# Mutating a nanobody against HgdH

The target is (R)-2-hydroxyglutarate dehydrogenase (HgdH) from Acidaminococcus fermentans.

Target sequence: MKVLCYGVRDVELPIFEACNKEFGYDIKCVPDYLNTKETAEMAAGFDAVILRGNCFANKQNLDIYKKLGVKYILTRTAGTDHIDKEYAKELGFPMAFVPRYSPNAIAELAVTQAMMLLRHTAYTTSRTAKKNFKVDAFMFSKEVRNCTVGVVGLGRIGRVAAQIFHGMGATVIGEDVFEIKGIEDYCTQVSLDEVLEKSDIITIHAPYIKENGAVVTRDFLKKMKDGAILVNCARGQLVDTEAVIEAVESGKLGGYGCDVLDGEASVFGKDLEGQKLENPLFEKLVDLYPRVLITPHLGSYTDEAVKNMVEVSYQNLKDLAETGDCPNKIK

Starting nanobody, numbered sequentially: QLQLVESGGGLVQPGGSLRLSCAASGFTFSSYAMAWVRQPHGKGLEYIATISYSGSTTYYSDSVKGRFTISRDNAKNTLYLQMNSLKPEDTAMYYCARTIYVDSGYTYDYKGQGTQVTVSS

Predicted starting complex, target first:
Amino acid sequence: MKVLCYGVRDVELPIFEACNKEFGYDIKCVPDYLNTKETAEMAAGFDAVILRGNCFANKQNLDIYKKLGVKYILTRTAGTDHIDKEYAKELGFPMAFVPRYSPNAIAELAVTQAMMLLRHTAYTTSRTAKKNFKVDAFMFSKEVRNCTVGVVGLGRIGRVAAQIFHGMGATVIGEDVFEIKGIEDYCTQVSLDEVLEKSDIITIHAPYIKENGAVVTRDFLKKMKDGAILVNCARGQLVDTEAVIEAVESGKLGGYGCDVLDGEASVFGKDLEGQKLENPLFEKLVDLYPRVLITPHLGSYTDEAVKNMVEVSYQNLKDLAETGDCPNKIK
Amino acid sequence: QLQLVESGGGLVQPGGSLRLSCAASGFTFSSYAMAWVRQPHGKGLEYIATISYSGSTTYYSDSVKGRFTISRDNAKNTLYLQMNSLKPEDTAMYYCARTIYVDSGYTYDYKGQGTQVTVSS
Repeated sequence: MKVLCYGVRDVELPIFEACNKEFGYDIKCVPDYLNTKETAEMAAGFDAVILRGNCFANKQNLDIYKKLGVKYILTRTAGTDHIDKEYAKELGFPMAFVPRYSPNAIAELAVTQAMMLLRHTAYTTSRTAKKNFKVDAFMFSKEVRNCTVGVVGLGRIGRVAAQIFHGMGATVIGEDVFEIKGIEDYCTQVSLDEVLEKSDIITIHAPYIKENGAVVTRDFLKKMKDGAILVNCARGQLVDTEAVIEAVESGKLGGYGCDVLDGEASVFGKDLEGQKLENPLFEKLVDLYPRVLITPHLGSYTDEAVKNMVEVSYQNLKDLAETGDCPNKIK
Repeated sequence: QLQLVESGGGLVQPGGSLRLSCAASGFTFSSYAMAWVRQPHGKGLEYIATISYSGSTTYYSDSVKGRFTISRDNAKNTLYLQMNSLKPEDTAMYYCARTIYVDSGYTYDYKGQGTQVTVSS
């Protein structure tokens, strides 16, 4: 089975090769994305393709794949909107995706940002990088074992975050719109109001539902404990950015950490050092460092997340080829 | 067997009120977030409101905020929608829907048969 893998970064190549030892595919990895007729034609002589989110399996490219004899379309992404699913089904392409590849990677980044804010390590290390070793009152910290940690959203990622904070000795409470069973050993499920009232640290792991709007509003922030820490490594649209800026400036929030921003494409992935940012809210967020920590959408940029994306994609291909079905088939 | 049965629709004048009910059976109602959605004739589904499993959190679309109230009675396995200040634009088939997790958010895995609401003079 010959497999063309798009959008492969150099650091990922060893993972693609190592994962293939169990499957034995004839793989070719390219840095290009499926986005032009020319990149679609790269699939000549291949049986299957593995896409990324910047790959566009639109009608033109699907027609090219059908003409070339490509049989299987895999995507190593949880999102599938880059594929014209209806047209691909009309052409007879079985398709599969990777719905989950590392809840731990995202949860760990959220815990890391929370702990950096709690223990003031960004502040302290930025000063020692400039050879200032004085200890001041801002460095005084609460131990996490004396904190209540609130988890908003108790899906797979939120439950891992709850487990990690529990393992660190925190009291962990959580909220979800569904009743979540099987979490009693590490998390007490409570109302959103109780999370807001009791938590020293709140971490957001809820999905974004456009119709519901932001979860973190001015009212949300007003109900939080004074000086509490907030972390969002889920979706940027979950947070009213202006409201968070106001809350940090006033001291209502002791710190804010995020791996996502509403409108992040204007800044993430770019070197803008020395420049004024076009979005004034992002300019203000950057200016609030180290009380505000921003990572540029790194939640799934880990060895295990990439390994799982690749292994699941290879397994999805095996299942489709052997049986015509797989657990992760795109309906 | 899972069922969602809507009732309480009808013909009402502009400015009037209706109360919709949805009787749920065949699943643990109190464990699920529930929603109301509507479909105007010849149009797609429109989100109206969502309520958490316990009833403690509610969300509303902008088109109904302040006029409609979603509620639930978990002891009776019943979802409600109180509709006040009805407008001709509210004319639609109204559906009770069960919400479930999917990988990218929430979706509706079941809708009832619907109940028609018609707002006209």

All structures and mutation effects here are computed predictions, not measurements.

## 1. Tyr106Phe

Binder Tyr106 rests against target Val177, Phe178, Pro207 and Ile209. With Tyr106Phe, how would the nanobody fare relative to its parent, the best design so far?

Prediction: Likely worse, so the parent stays. Phe106 keeps target Phe178 and Ile209 but loses Val177 and Pro207, suggesting that the hydroxyl helps the ring span this patch.

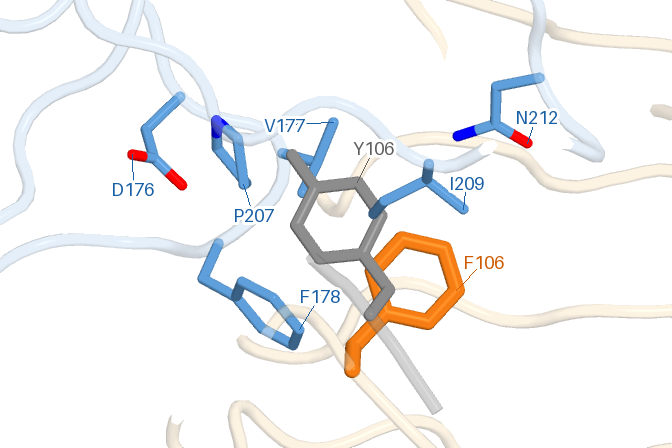
Tyr106Phe, with the old side chain gray, the new one orange, and target residues including Val177, Phe178 and Pro207 blue. Throughout, dashed lines are the polar contacts of just the one model drawn; the description keeps to bonds found in a majority of the models.

## 2. Ser31Lys + Tyr53His

Binder Ser31 hydrogen-bonds to target Glu179. Binder Tyr53 shares a backbone hydrogen bond with target Val177 and contacts Val177, Phe178, Glu179 and Gln189. Would this candidate bind less well than the parent?

Prediction: Yes, far less well, and it is dropped. Its placement is uncertain, so contacts cannot explain the loss, and neither mutation can be singled out.

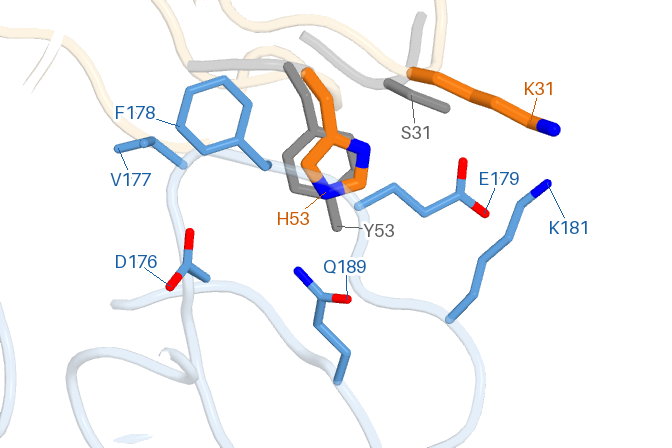
Ser31Lys + Tyr53His, with target Val177, Phe178, Glu179 and Gln189.

## 3. Thr99Gln + Tyr106Trp

Binder Thr99 touches target Phe178, part of the patch under binder Tyr106. How do these mutations affect binding?

Prediction: Hardly at all, and the parent stays. Both replacements keep their predecessors' contacts, so there appears to be room for larger side chains.

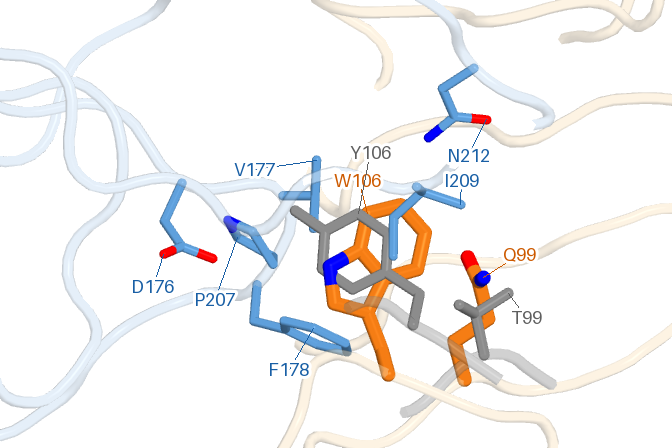
Thr99Gln + Tyr106Trp, with target Val177, Phe178, Pro207 and Ile209.

## 4. Tyr101Trp + Tyr106Arg

Binder Tyr101 hydrogen-bonds to target Asp176 and, like binder Tyr106, leans on target Phe178. How would a nanobody with both mutations compare with the parent?

Prediction: Likely far worse, and neither is kept. No reliable binding geometry emerges. A charge on a nonpolar patch or the loss of the Asp176 bond could be responsible.

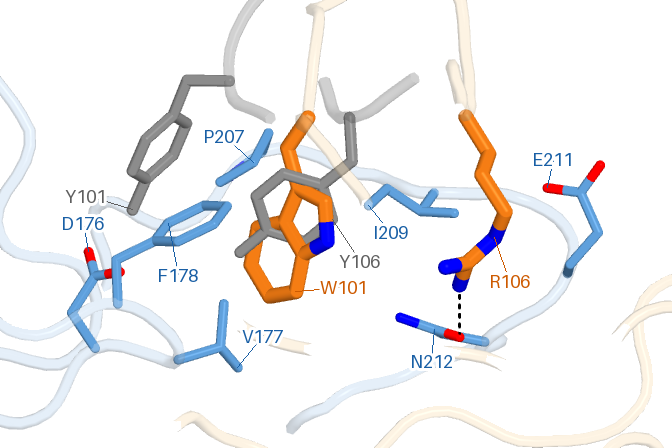
Tyr101Trp + Tyr106Arg, with target Asp176, Phe178 and Ile209.

## 5. Ala33Leu + Ser52Tyr + Asp103Met + Tyr106Val

Binder Ala33, Ser52 and Tyr106 all touch target Val177. Binder Asp103 contacts target Phe97 and Pro99 and forms a salt bridge with Arg100. Would this candidate bind less well?

Prediction: Yes, far less well, so the parent remains. The nanobody cannot be placed with confidence. Crowding around Val177 is plausible, but four simultaneous mutations obscure the cause.

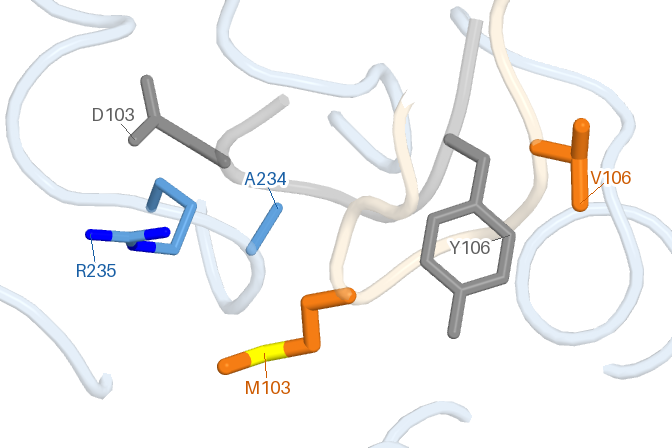
Asp103Met + Tyr106Val, with target Ala234 and Arg235 and the parent overlaid on the candidate's pose.

## 6. Thr57Arg + Tyr59Phe + Val102Glu + Tyr106Leu

Binder Thr57 only grazes target Glu175 and Leu192, while binder Tyr59 meets target Asn212. The binder's Val102 has no consistent partner, and its Tyr106 covers the nonpolar patch. What happens to binding?

Prediction: It improves, and this candidate becomes the parent. Arg57 reaches target Leu192 and forms a salt bridge with Glu175, while Phe59 adds target Val177. These gains may outweigh the narrower reach of Leu106, which retains only target Phe178 and Ile209. Glu102 makes no lasting contact.

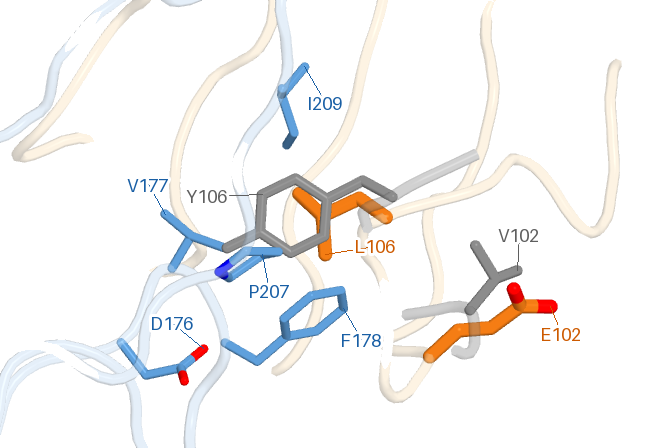
Val102Glu + Tyr106Leu, with target Val177, Phe178, Pro207 and Ile209.

## 7. Tyr53Leu

Binder Tyr53 lies against target Val177, Phe178, Glu179 and Gln189. With leucine there, how would the candidate fare relative to the parent?

Prediction: Likely far worse, so tyrosine stays. This mutation alone leaves the docking uncertain. The broad ring probably supplies packing that leucine cannot, perhaps also steadying the backbone bond to Val177.

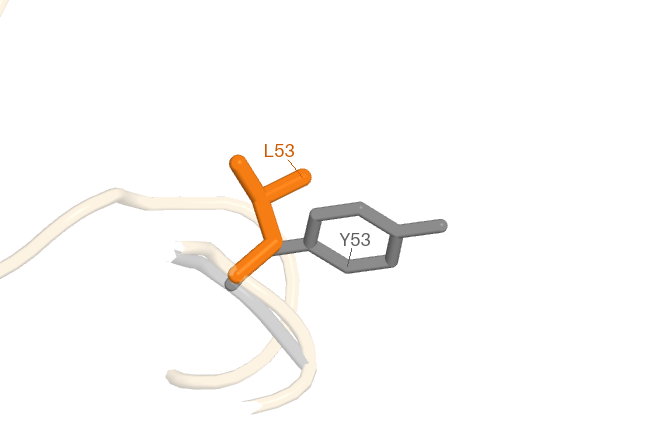
Tyr53Leu, with the parent overlaid on the candidate's pose.

## 8. Ala33Ile + Ile100Trp

Binder Ala33 sits against target Val177 and Phe178, and binder Ile100 just brushes the latter. Would this candidate bind less well than the parent?

Prediction: Yes, much less well, and it is discarded. No dependable pose is available to interpret. Both candidates that enlarge Ala33 fare badly, suggesting limited space, though neither isolates that mutation.

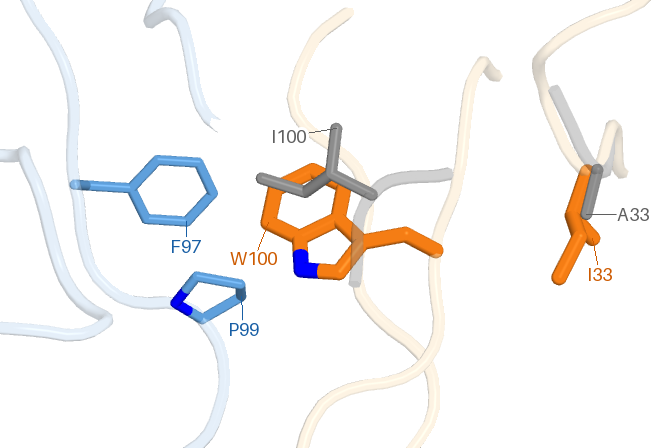
Ala33Ile + Ile100Trp, with target Phe97 and Pro99 and the parent overlaid on the candidate's pose.

## 9. Glu102Thr + Leu106Ile

Binder Glu102 has no regular target partner, while binder Leu106 touches target Phe178 and Ile209. How is binding affected?

Prediction: Positively, though slightly, and both mutations carry forward. Ile106 touches the same residues and Thr102 remains unengaged, so the contacts do not explain the gain.

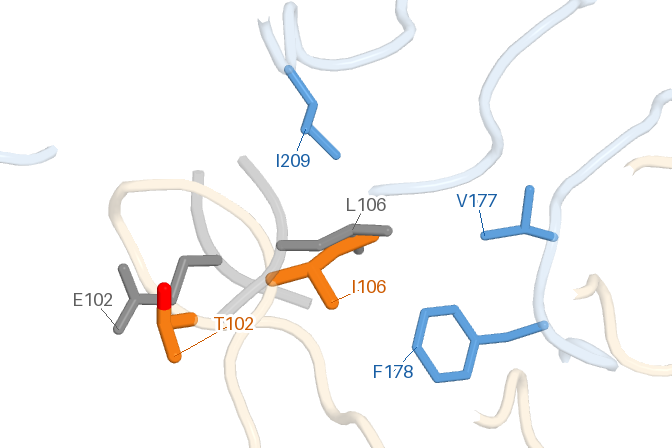
Glu102Thr + Leu106Ile, with target Val177, Phe178 and Ile209.

## 10. Thr50Met + Phe59Trp + Tyr101Arg + Ser104Glu + Ile106Tyr

Binder Thr50 and Ser104 lack stable contacts. Phe59 touches target Val177 and Asn212, Tyr101 hydrogen-bonds to target Asp176, and Ile106 meets target Phe178 and Ile209. How would this candidate compare with the parent?

Prediction: Likely better, making it the new parent. Arg101 forms a salt bridge with target Asp176 while lying against Phe178. Met50 gains target Val177, and Tyr106 recovers target Val177 and Pro207. Trp59 keeps the same partners, and Glu104 skims target Thr80 and Phe97. Charge pairing and fuller packing may both contribute.

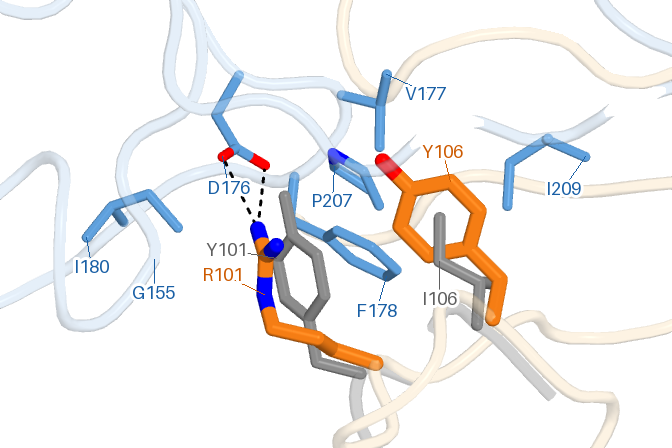
Tyr101Arg + Ile106Tyr, with target Asp176, Val177, Phe178 and Pro207.

## 11. Asp103Pro

Binder Asp103 touches target Pro99 and pairs with target Arg100. Would the proline variant bind less well?

Prediction: No, slightly better, and it becomes the parent. Pro103 keeps target Pro99 but loses the salt bridge, while binder Glu104 settles against target Phe97. Proline may stiffen the loop in a useful shape.

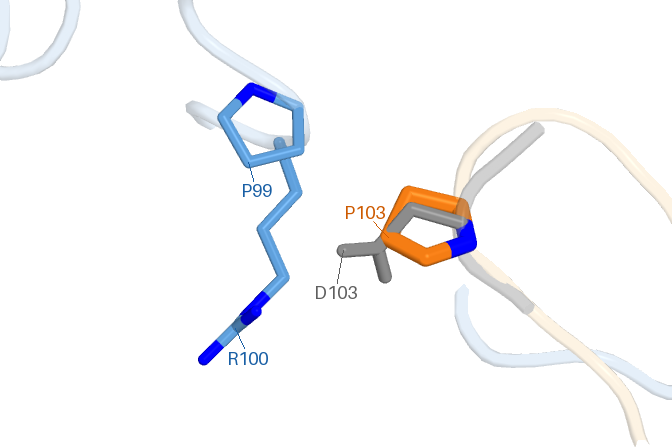
Asp103Pro, with target Pro99 and Arg100.

## 12. Thr28Asp + Thr99Met

Binder Thr28 makes no persistent contact, and binder Thr99 touches target Phe178. How do these mutations affect binding?

Prediction: Not appreciably, so the parent stays. Asp28 forms a salt bridge with target Lys181 but also approaches target Glu179, so attraction and repulsion may cancel. Met99 keeps the Phe178 contact, while binder Arg101 loses it.

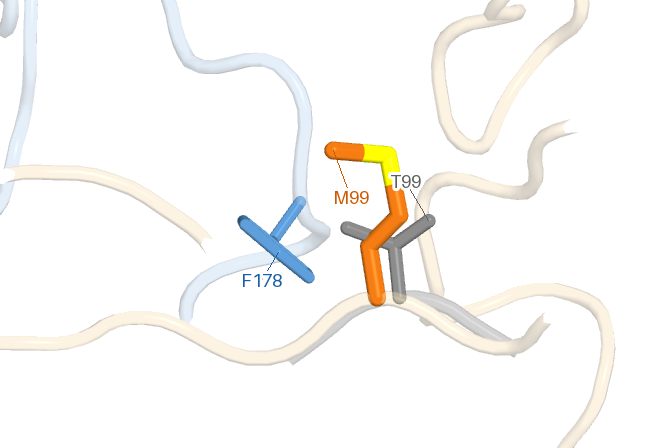
Thr99Met, with target Phe178.

## 13. Arg101Phe

Binder Arg101 contacts target Gly155 and Phe178 and pairs with Asp176. With phenylalanine there, how would the candidate fare relative to the parent?

Prediction: Likely far worse, so arginine stays. Phe101 touches target Phe178 and Pro207, but the salt bridge disappears. Despite some new contacts elsewhere, binder Ala33 and Met50 lose target Val177. Asp176 probably needs a polar partner, which tyrosine and arginine both offer.

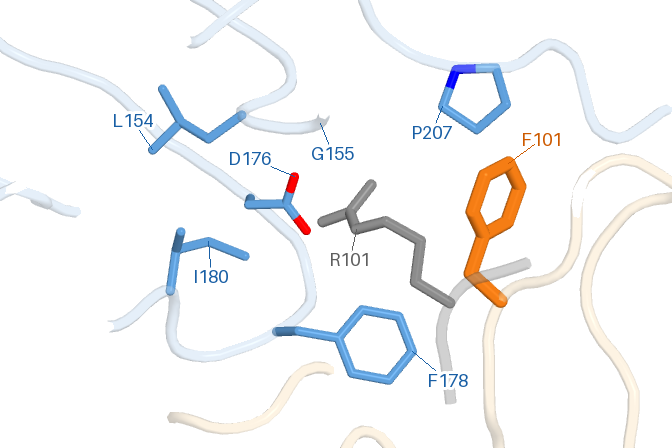
Arg101Phe, with target Gly155, Asp176, Phe178 and Pro207.

## 14. Met50Thr + Thr99Met

Binder Met50 touches target Val177, and binder Thr99 touches target Phe178. Would this candidate bind less well?

Prediction: No, about as well, and the parent is retained. Thr50 gives up Val177 while Met99 keeps Phe178, suggesting that the Met50 contact is dispensable, at least in this pairing.

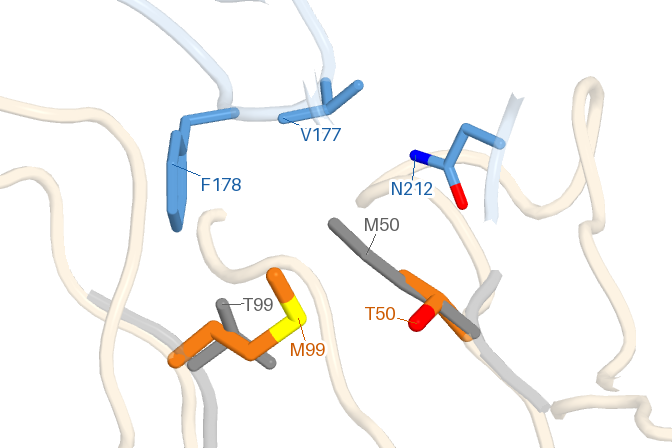
Met50Thr + Thr99Met, with target Val177, Phe178 and Asn212.

## What the predictions favor

Candidate 11 is the best overall, predicted to bind far better than the start. It carries Thr50Met + Thr57Arg + Tyr59Trp + Tyr101Arg + Val102Thr + Asp103Pro + Ser104Glu.

Final sequence: QLQLVESGGGLVQPGGSLRLSCAASGFTFSSYAMAWVRQPHGKGLEYIAMISYSGSRTWYSDSVKGRFTISRDNAKNTLYLQMNSLKPEDTAMYYCARTIRTPEGYTYDYKGQGTQVTVSS

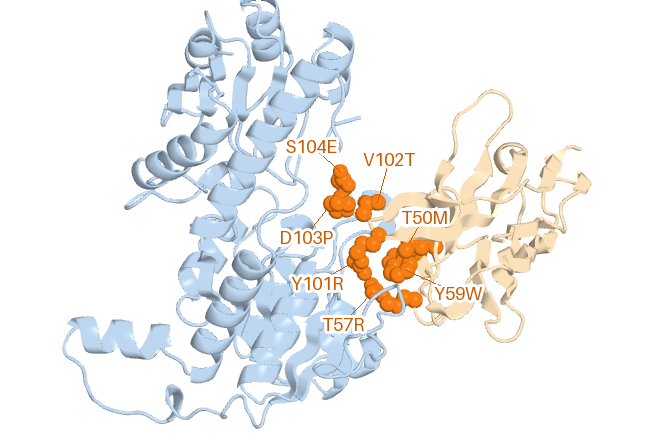
The final complex, with the target pale blue, the binder pale orange, and side chains that differ from the start as orange spheres.

The modelled interface centers on target Val177 and Phe178, a nonpolar pair flanked by acidic residues. The predictions favor covering that pair with binder Tyr53, a small residue at 33, and tyrosine or possibly tryptophan at 106, although leucine and isoleucine there also appear in improved candidates.

For the acidic flanks, they favor polar partners: binder Arg101 for target Asp176, Ser31 for target Glu179, and Arg57 for target Glu175, though the last two are never tested alone. An aromatic residue at binder position 59 lies against target Asn212, and proline at binder position 103 helps slightly.

The clearest binder changes to avoid are leucine at 53 and phenylalanine at 101 or 106. Extra bulk at 33 and arginine or valine at 106 are also suspect, on the weaker evidence of combined mutations.